Q: What chemical problem does this site on a ribbon-helix-helix domain-containing protein from Alphaproteobacteria pose for a nanobody?

A: Its mostly helical surface mixes greasy side chains with polar and charged ones, so a binder must cover the former without leaving the latter buried and unpaired. All structures and outcomes here are model predictions, and experiments might disagree.

Q: The target sequence is: MEKTDLICKNIRIGTHRTSMRLENEIWSALEEIAHREHCKMNAICDLVNHNRPRELSLTAAVRLFIITYFRKAATEEGHFRAGHGKLATLLNTPSNPLPATTHPEISMQDGPRAE

The starting nanobody, numbered sequentially rather than by an antibody scheme, is: QVQLVESGGGLVQAGDSLRLSCAASGRTSSTNAYAWFRQAPGKEREFVAAIFKFLGFIYYADSVRGRFTISKDNAKNTVNLRMNSLKSEDTAIYYCAAASGGWTSLFTDPDGYDYWGQGTQVTVSS

A model of the two together, with the target as the first chain:
Amino acid sequence: MEKTDLICKNIRIGTHRTSMRLENEIWSALEEIAHREHCKMNAICDLVNHNRPRELSLTAAVRLFIITYFRKAATEEGHFRAGHGKLATLLNTPSNPLPATTHPEISMQDGPRAE
Amino acid sequence: QVQLVESGGGLVQAGDSLRLSCAASGRTSSTNAYAWFRQAPGKEREFVAAIFKFLGFIYYADSVRGRFTISKDNAKNTVNLRMNSLKSEDTAIYYCAAASGGWTSLFTDPDGYDYWGQGTQVTVSS
Repeated sequence: MEKTDLICKNIRIGTHRTSMRLENEIWSALEEIAHREHCKMNAICDLVNHNRPRELSLTAAVRLFIITYFRKAATEEGHFRAGHGKLATLLNTPSNPLPATTHPEISMQDGPRAE
Repeated sequence: QVQLVESGGGLVQAGDSLRLSCAASGRTSSTNAYAWFRQAPGKEREFVAAIFKFLGFIYYADSVRGRFTISKDNAKNTVNLRMNSLKSEDTAIYYCAAASGGWTSLFTDPDGYDYWGQGTQVTVSS
């Protein structure tokens, strides 16, 4: 597995600046939310910071906010289009049928177990 | 169209508590945020607190954080401001405001709010 790069950006929170290190995908999601809400990313981060539990870092609170934001917009149609709900079926799918009856002239294509 | 009516203002002594209410009516389903502002004589209108439809997020001005609590009762469609440990500098007319569009201004800026109540006077004597 390859390392995920963290991108550092300076974010203004109220009258103070702070730096945040987040994956590119998280920055992209945050930018999408800012666009949808017609506001600046700094305003979203300020709001999240103001409402986070004391125990939760700003970066953790931003990640949780992003997940919550998109979960509230999720629809059953969206889940269906994404193919959700099939995992249990996939986990129970037989890996192999029994070998077919070979006929005299065929070469053995799948002598060992094959996918 | 949203109508806002404040109540609960009055004269209290320093250290007392007071609870303001803002009754919202009309087309409130499209309202994205409610806020309290205040205006002391000779001063500009000052942000106090806001509560957002979005996840119920709350924001306080530094001058009131820890002393004031904003909340919303969705069943009664009222926005409340509980003010504890009141000081003479809290003396002002308190206004309820609502925003129903996107945020083209800072949410601490009065210009970001589309609807306003008439205000309720809070006077804190020493």

Where do they meet?

A: Mainly at the binder's CDR2, which lies across target residues including L47, N51 and F65. The binder's framework residues Y60 and R65 hydrogen-bond to the target's H50.

Q: In CDR2, L55 rests against the target's F65, T68 and K72. What does L55I do?

A: The variant is predicted to bind more weakly and has no reliable pose. Isoleucine branches next to the backbone, which may suit this loop poorly.

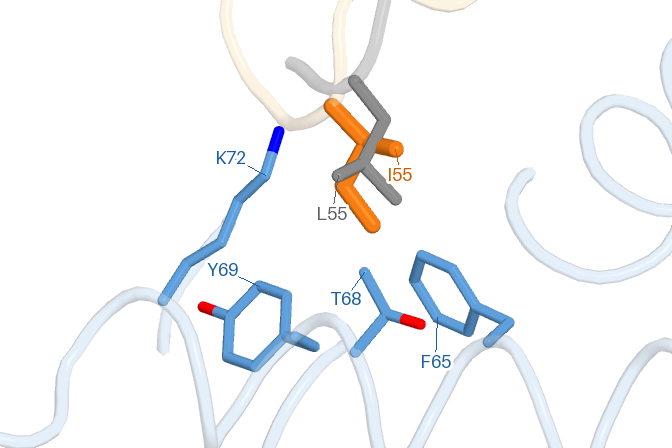
L55I near target F65, T68, Y69 and K72, with the old side chain gray, the new one orange and target residues blue. Here and below, any dashes link polar atoms that lie close in one sampled model; the description keeps to bonds found in a majority of the models.

Q: The binder's Y59, also in CDR2, hydrogen-bonds to target D46 and packs against D46, L47 and H50. What about Y59H?

A: Predicted binding is reduced, and the placement becomes uncertain. Histidine may be too short to replace tyrosine's hydroxyl at D46.

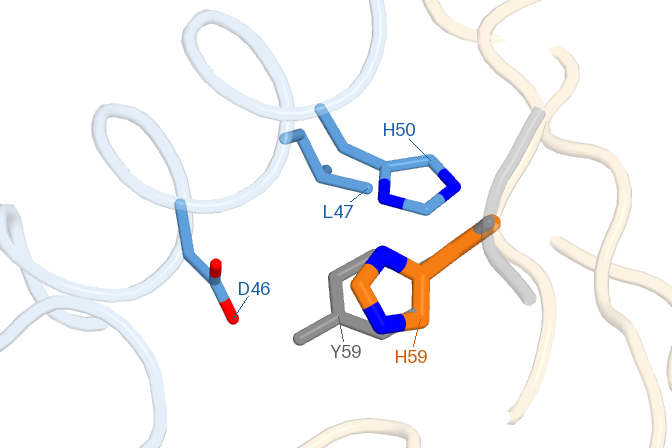
Y59H beside target D46, L47 and H50.

Q: And Y59L, at the same contacts?

A: The modelled interaction gets weaker, with no dependable pose. Leucine offers neither ring nor hydroxyl, a plausible cause.

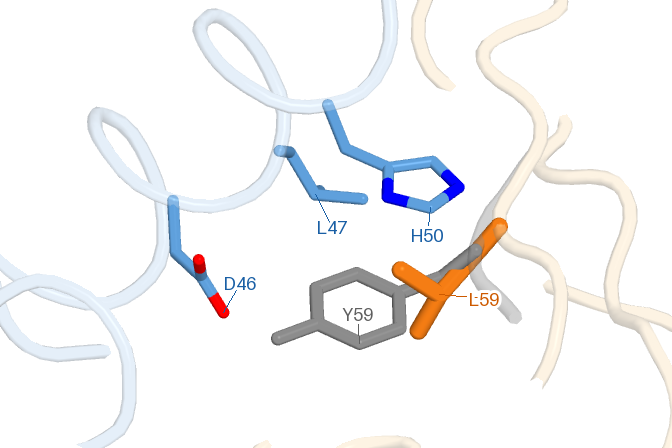
Y59L beside target D46, L47 and H50.

Q: L55M comes with I58T, in CDR2. L55 touches target F65, T68 and K72, while I58's backbone bonds to target N51. What follows?

A: This pair is predicted to bind more tightly and becomes the incumbent, the design that later variants build on and are compared with. M55 trades K72 for Y69, and T58 adds a side-chain hydrogen bond to N51. Either could explain the gain.

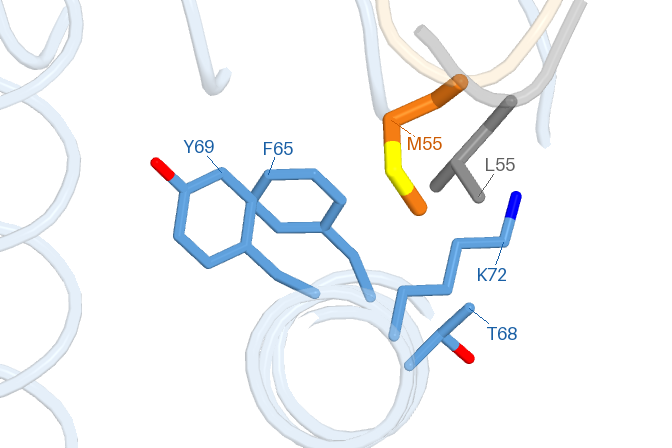
L55M among target F65, T68, Y69 and K72.

Q: In CDR2, F54 contacts target E37, L47, F65 and Y69, and T58 bonds to N51. How does F54H with T58I fare?

A: It is predicted to bind worse, and its pose is unresolved. A polar ring may suit that largely greasy patch poorly, and isoleucine cannot make threonine's side-chain bond, but the effects cannot be separated.

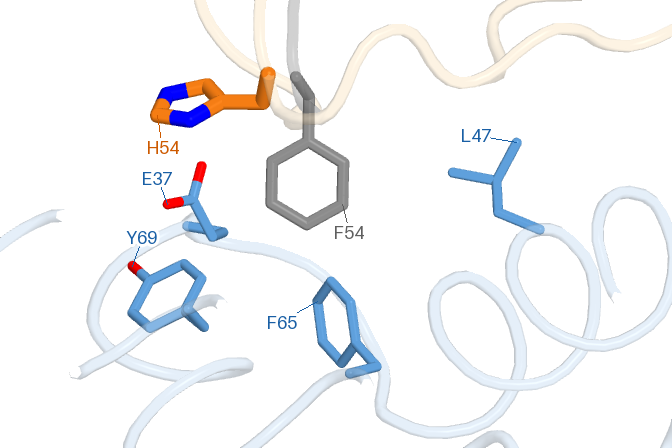
F54H near target E37, L47, F65 and Y69.

Q: W103, in CDR3, has no lasting contact with the target. What happens with W103L?

A: Predicted binding is improved, making this the incumbent. L103 packs against target C39 and L47, although the binder's M55 loses Y69. The smaller side chain probably fits where tryptophan cannot settle.

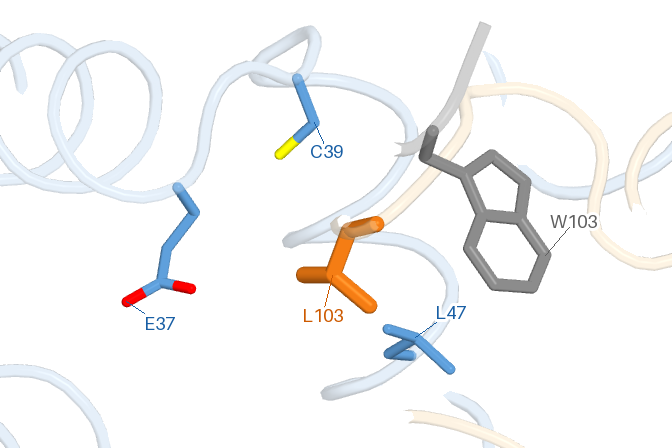
W103L near target E37, C39 and L47, with the old binder laid onto the new pose.

Q: Y59F is paired with F107R, in CDR3. Y59 meets target D46, L47 and H50, and F107 leans on L47. The result?

A: The modelled interaction gets weaker. F59 keeps only H50, and R107 finds no stable partner. Losing the bond to D46, the cover over L47, or both could be responsible.

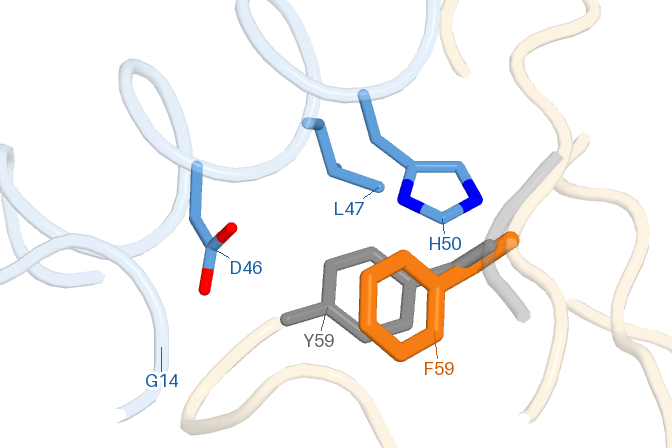
Y59F near target G14, D46, L47 and H50.

Q: What if Y59D replaces the tyrosine that bonds to target D46?

A: The variant is predicted to bind more weakly. D59 touches only L47 and the binder shifts, with F52 leaving target L47 and Y60 losing its backbone bond to target H50. Repulsion between the aspartates may contribute.

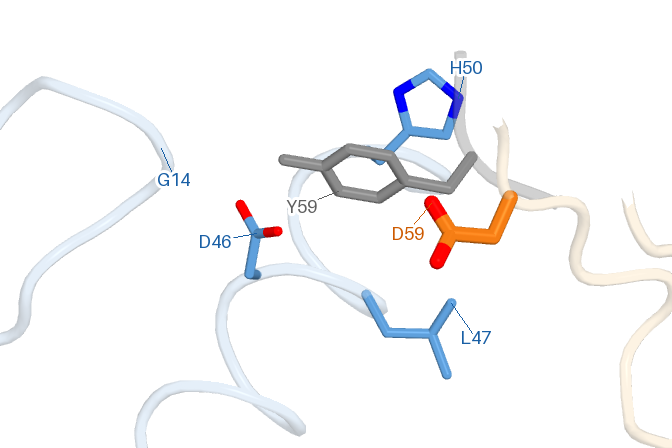
Y59D near target G14, D46, L47 and H50.

Q: In CDR2, F52 sits on target L47, and M55 on F65 and T68. What about F52Y with M55A?

A: Predicted binding is reduced. Y52 still meets L47, whereas A55 only grazes F65. Lost packing at position 55 is the likelier cause, though neither replacement is tested alone.

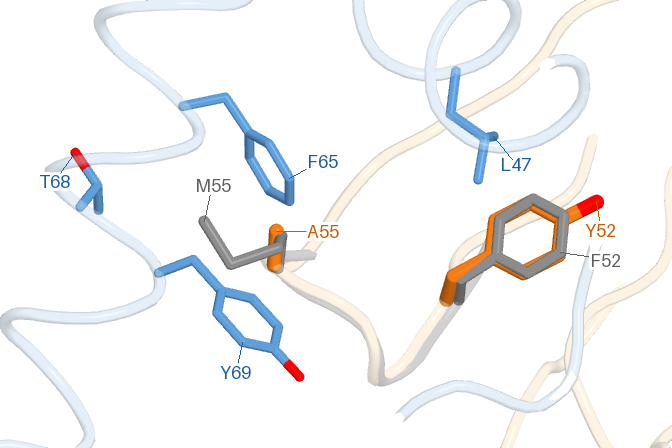
M55A and F52Y with target L47, F65, T68 and Y69.

Q: Y59 still contacts target D46, L47 and H50. How does Y59L behave in the present incumbent?

A: It is predicted to bind far worse. L59 retains only H50, suggesting that greasiness cannot substitute for tyrosine's reach and hydrogen bond.

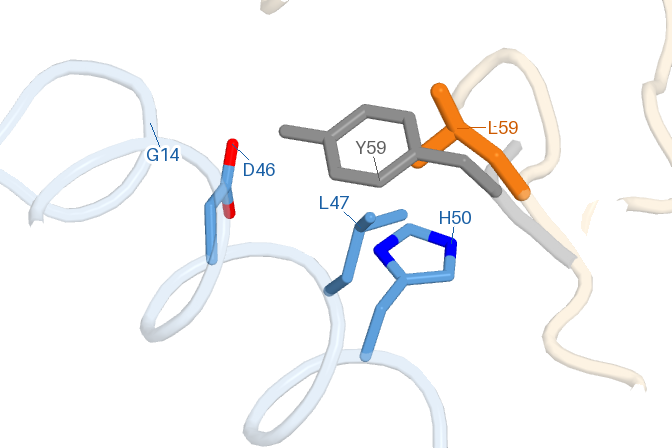
Y59L near target G14, D46, L47 and H50.

Q: L103 touches target C39 and L47, and F107 also touches L47. What do L103G and F107P do together?

A: The modelled interaction gets much weaker, and no trustworthy pose emerges. Both remove hydrophobic bulk, and glycine and proline could also reshape CDR3.

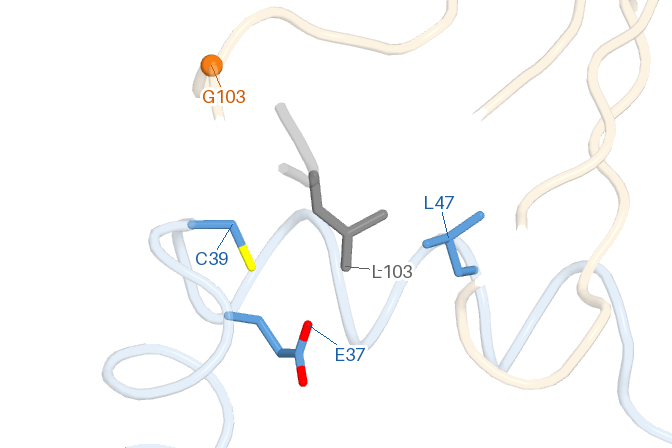
L103G near target E37, C39 and L47, with the variant laid onto the earlier design's pose.

Q: And Y59N with L103Y, changing the binder's contacts with target D46, L47 and H50, and with C39 and L47?

A: Predicted binding is greatly reduced, leaving the placement in doubt. Asparagine may fall short of D46, and tyrosine may be too bulky at 103, but the blame cannot be divided.

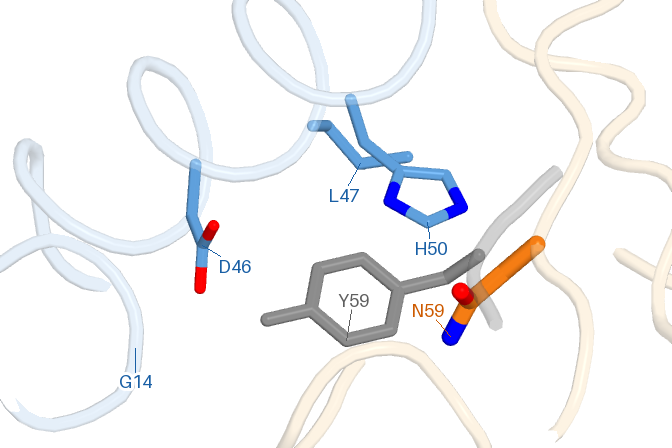
Y59N near target G14, D46, L47 and H50.

Q: F54 now lies against target E37, F65 and Y69. What does F54L bring?

A: This variant is predicted to bind much more tightly and becomes the incumbent. L54 keeps the same partners, and the binder's M55 regains target Y69. Leucine may nest better than a flat ring, though the contacts hardly explain so large a gain.

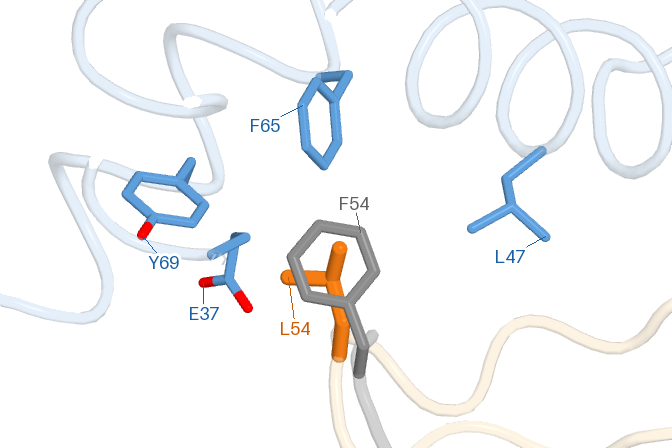
F54L near target E37, L47, F65 and Y69.

Q: S29, in CDR1, makes no steady contact with the target. What about S29F?

A: Predicted binding is essentially unchanged, so the incumbent stays. F29 finds no partner either, presumably being too far away.

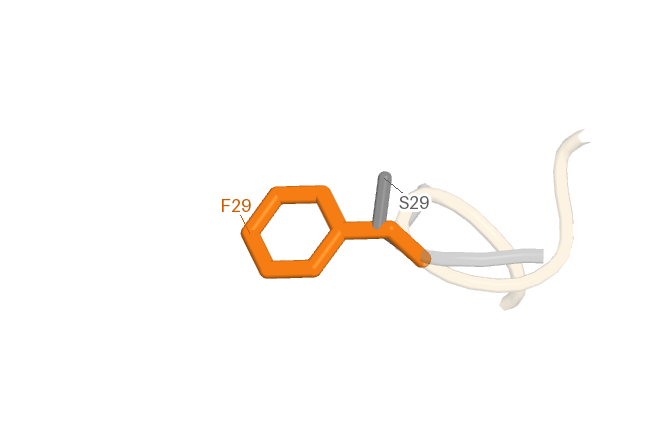
S29F, with no target residue close enough to draw.

Q: T104, in CDR3, just brushes target H38. And T104S?

A: The modelled interaction stays about the same, and the replacement is not kept. S104 skims C39 instead, so threonine's methyl group probably contributes little.

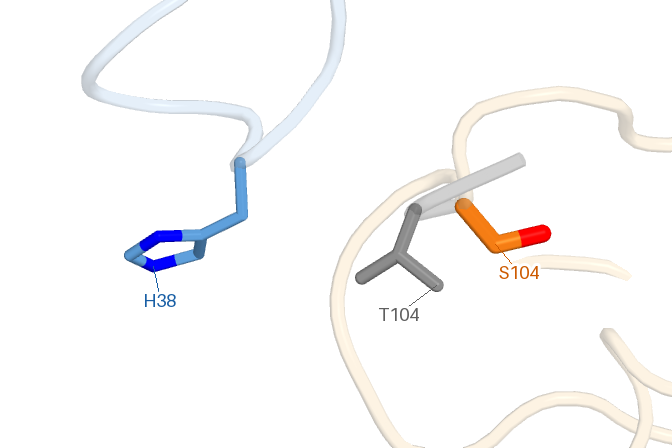
T104S beside target H38.

Q: T31, in CDR1, lacks a persistent target contact. What does T31V do?

A: It is predicted to bind about as well, and the incumbent remains. V31 also stays off the interface, which likely explains the tolerance.

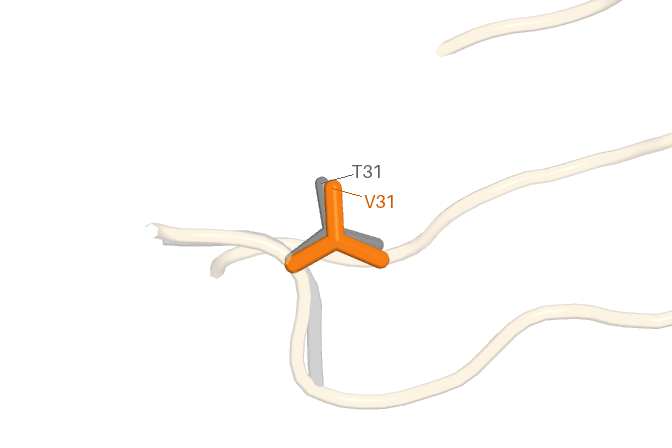
T31V, with no target residue near enough to draw.

Q: M55 packs against target F65, T68 and Y69. How does M55F compare?

A: Predicted binding is about level, so methionine stays. F55 keeps those partners and adds K72, suggesting room for a ring but little reward for it.

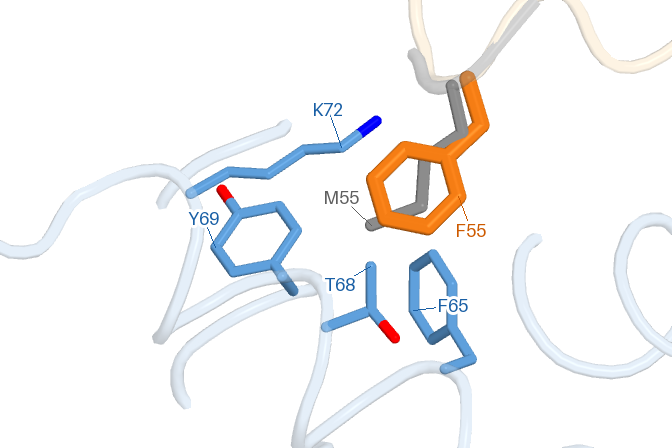
M55F among target F65, T68, Y69 and K72.

Q: Which design is best overall?

A: The one carrying F54L, L55M, I58T and W103L, which is predicted to bind far better than the start, with a moderately confident interface. Its sequence is: QVQLVESGGGLVQAGDSLRLSCAASGRTSSTNAYAWFRQAPGKEREFVAAIFKLMGFTYYADSVRGRFTISKDNAKNTVNLRMNSLKSEDTAIYYCAAASGGLTSLFTDPDGYDYWGQGTQVTVSS

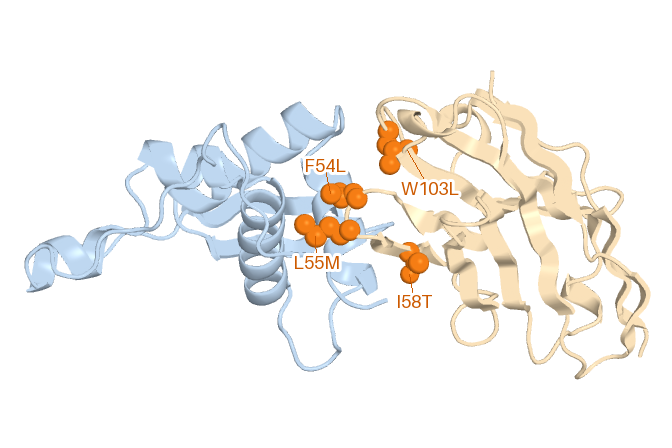
The final complex, with the target pale blue, the binder pale orange and side chains that differ from the start as orange spheres.

Q: What does this target want from a binder?

A: The predictions favor hydrophobic CDR2 side chains over the target's F65 and Y69: leucine at 54, and methionine or phenylalanine at 55. The binder's F52, F57 and F107 cover target L47. Leucine is preferred to tryptophan at 103, although its contacts are not steady in the final model.

On the polar side, they favor the binder's Y59 bonding to target D46, and the final model has T58 bonding to target N51 and framework Y60 and R65 holding target H50.

They argue against replacing Y59, since every variant doing so has reduced predicted binding, and against isoleucine at 55. Paired replacements caution, less firmly, against histidine at 54, alanine at 55 and stripping hydrophobic side chains from 103 and 107. The replacements at 29, 31 and 104 offer no predicted gain.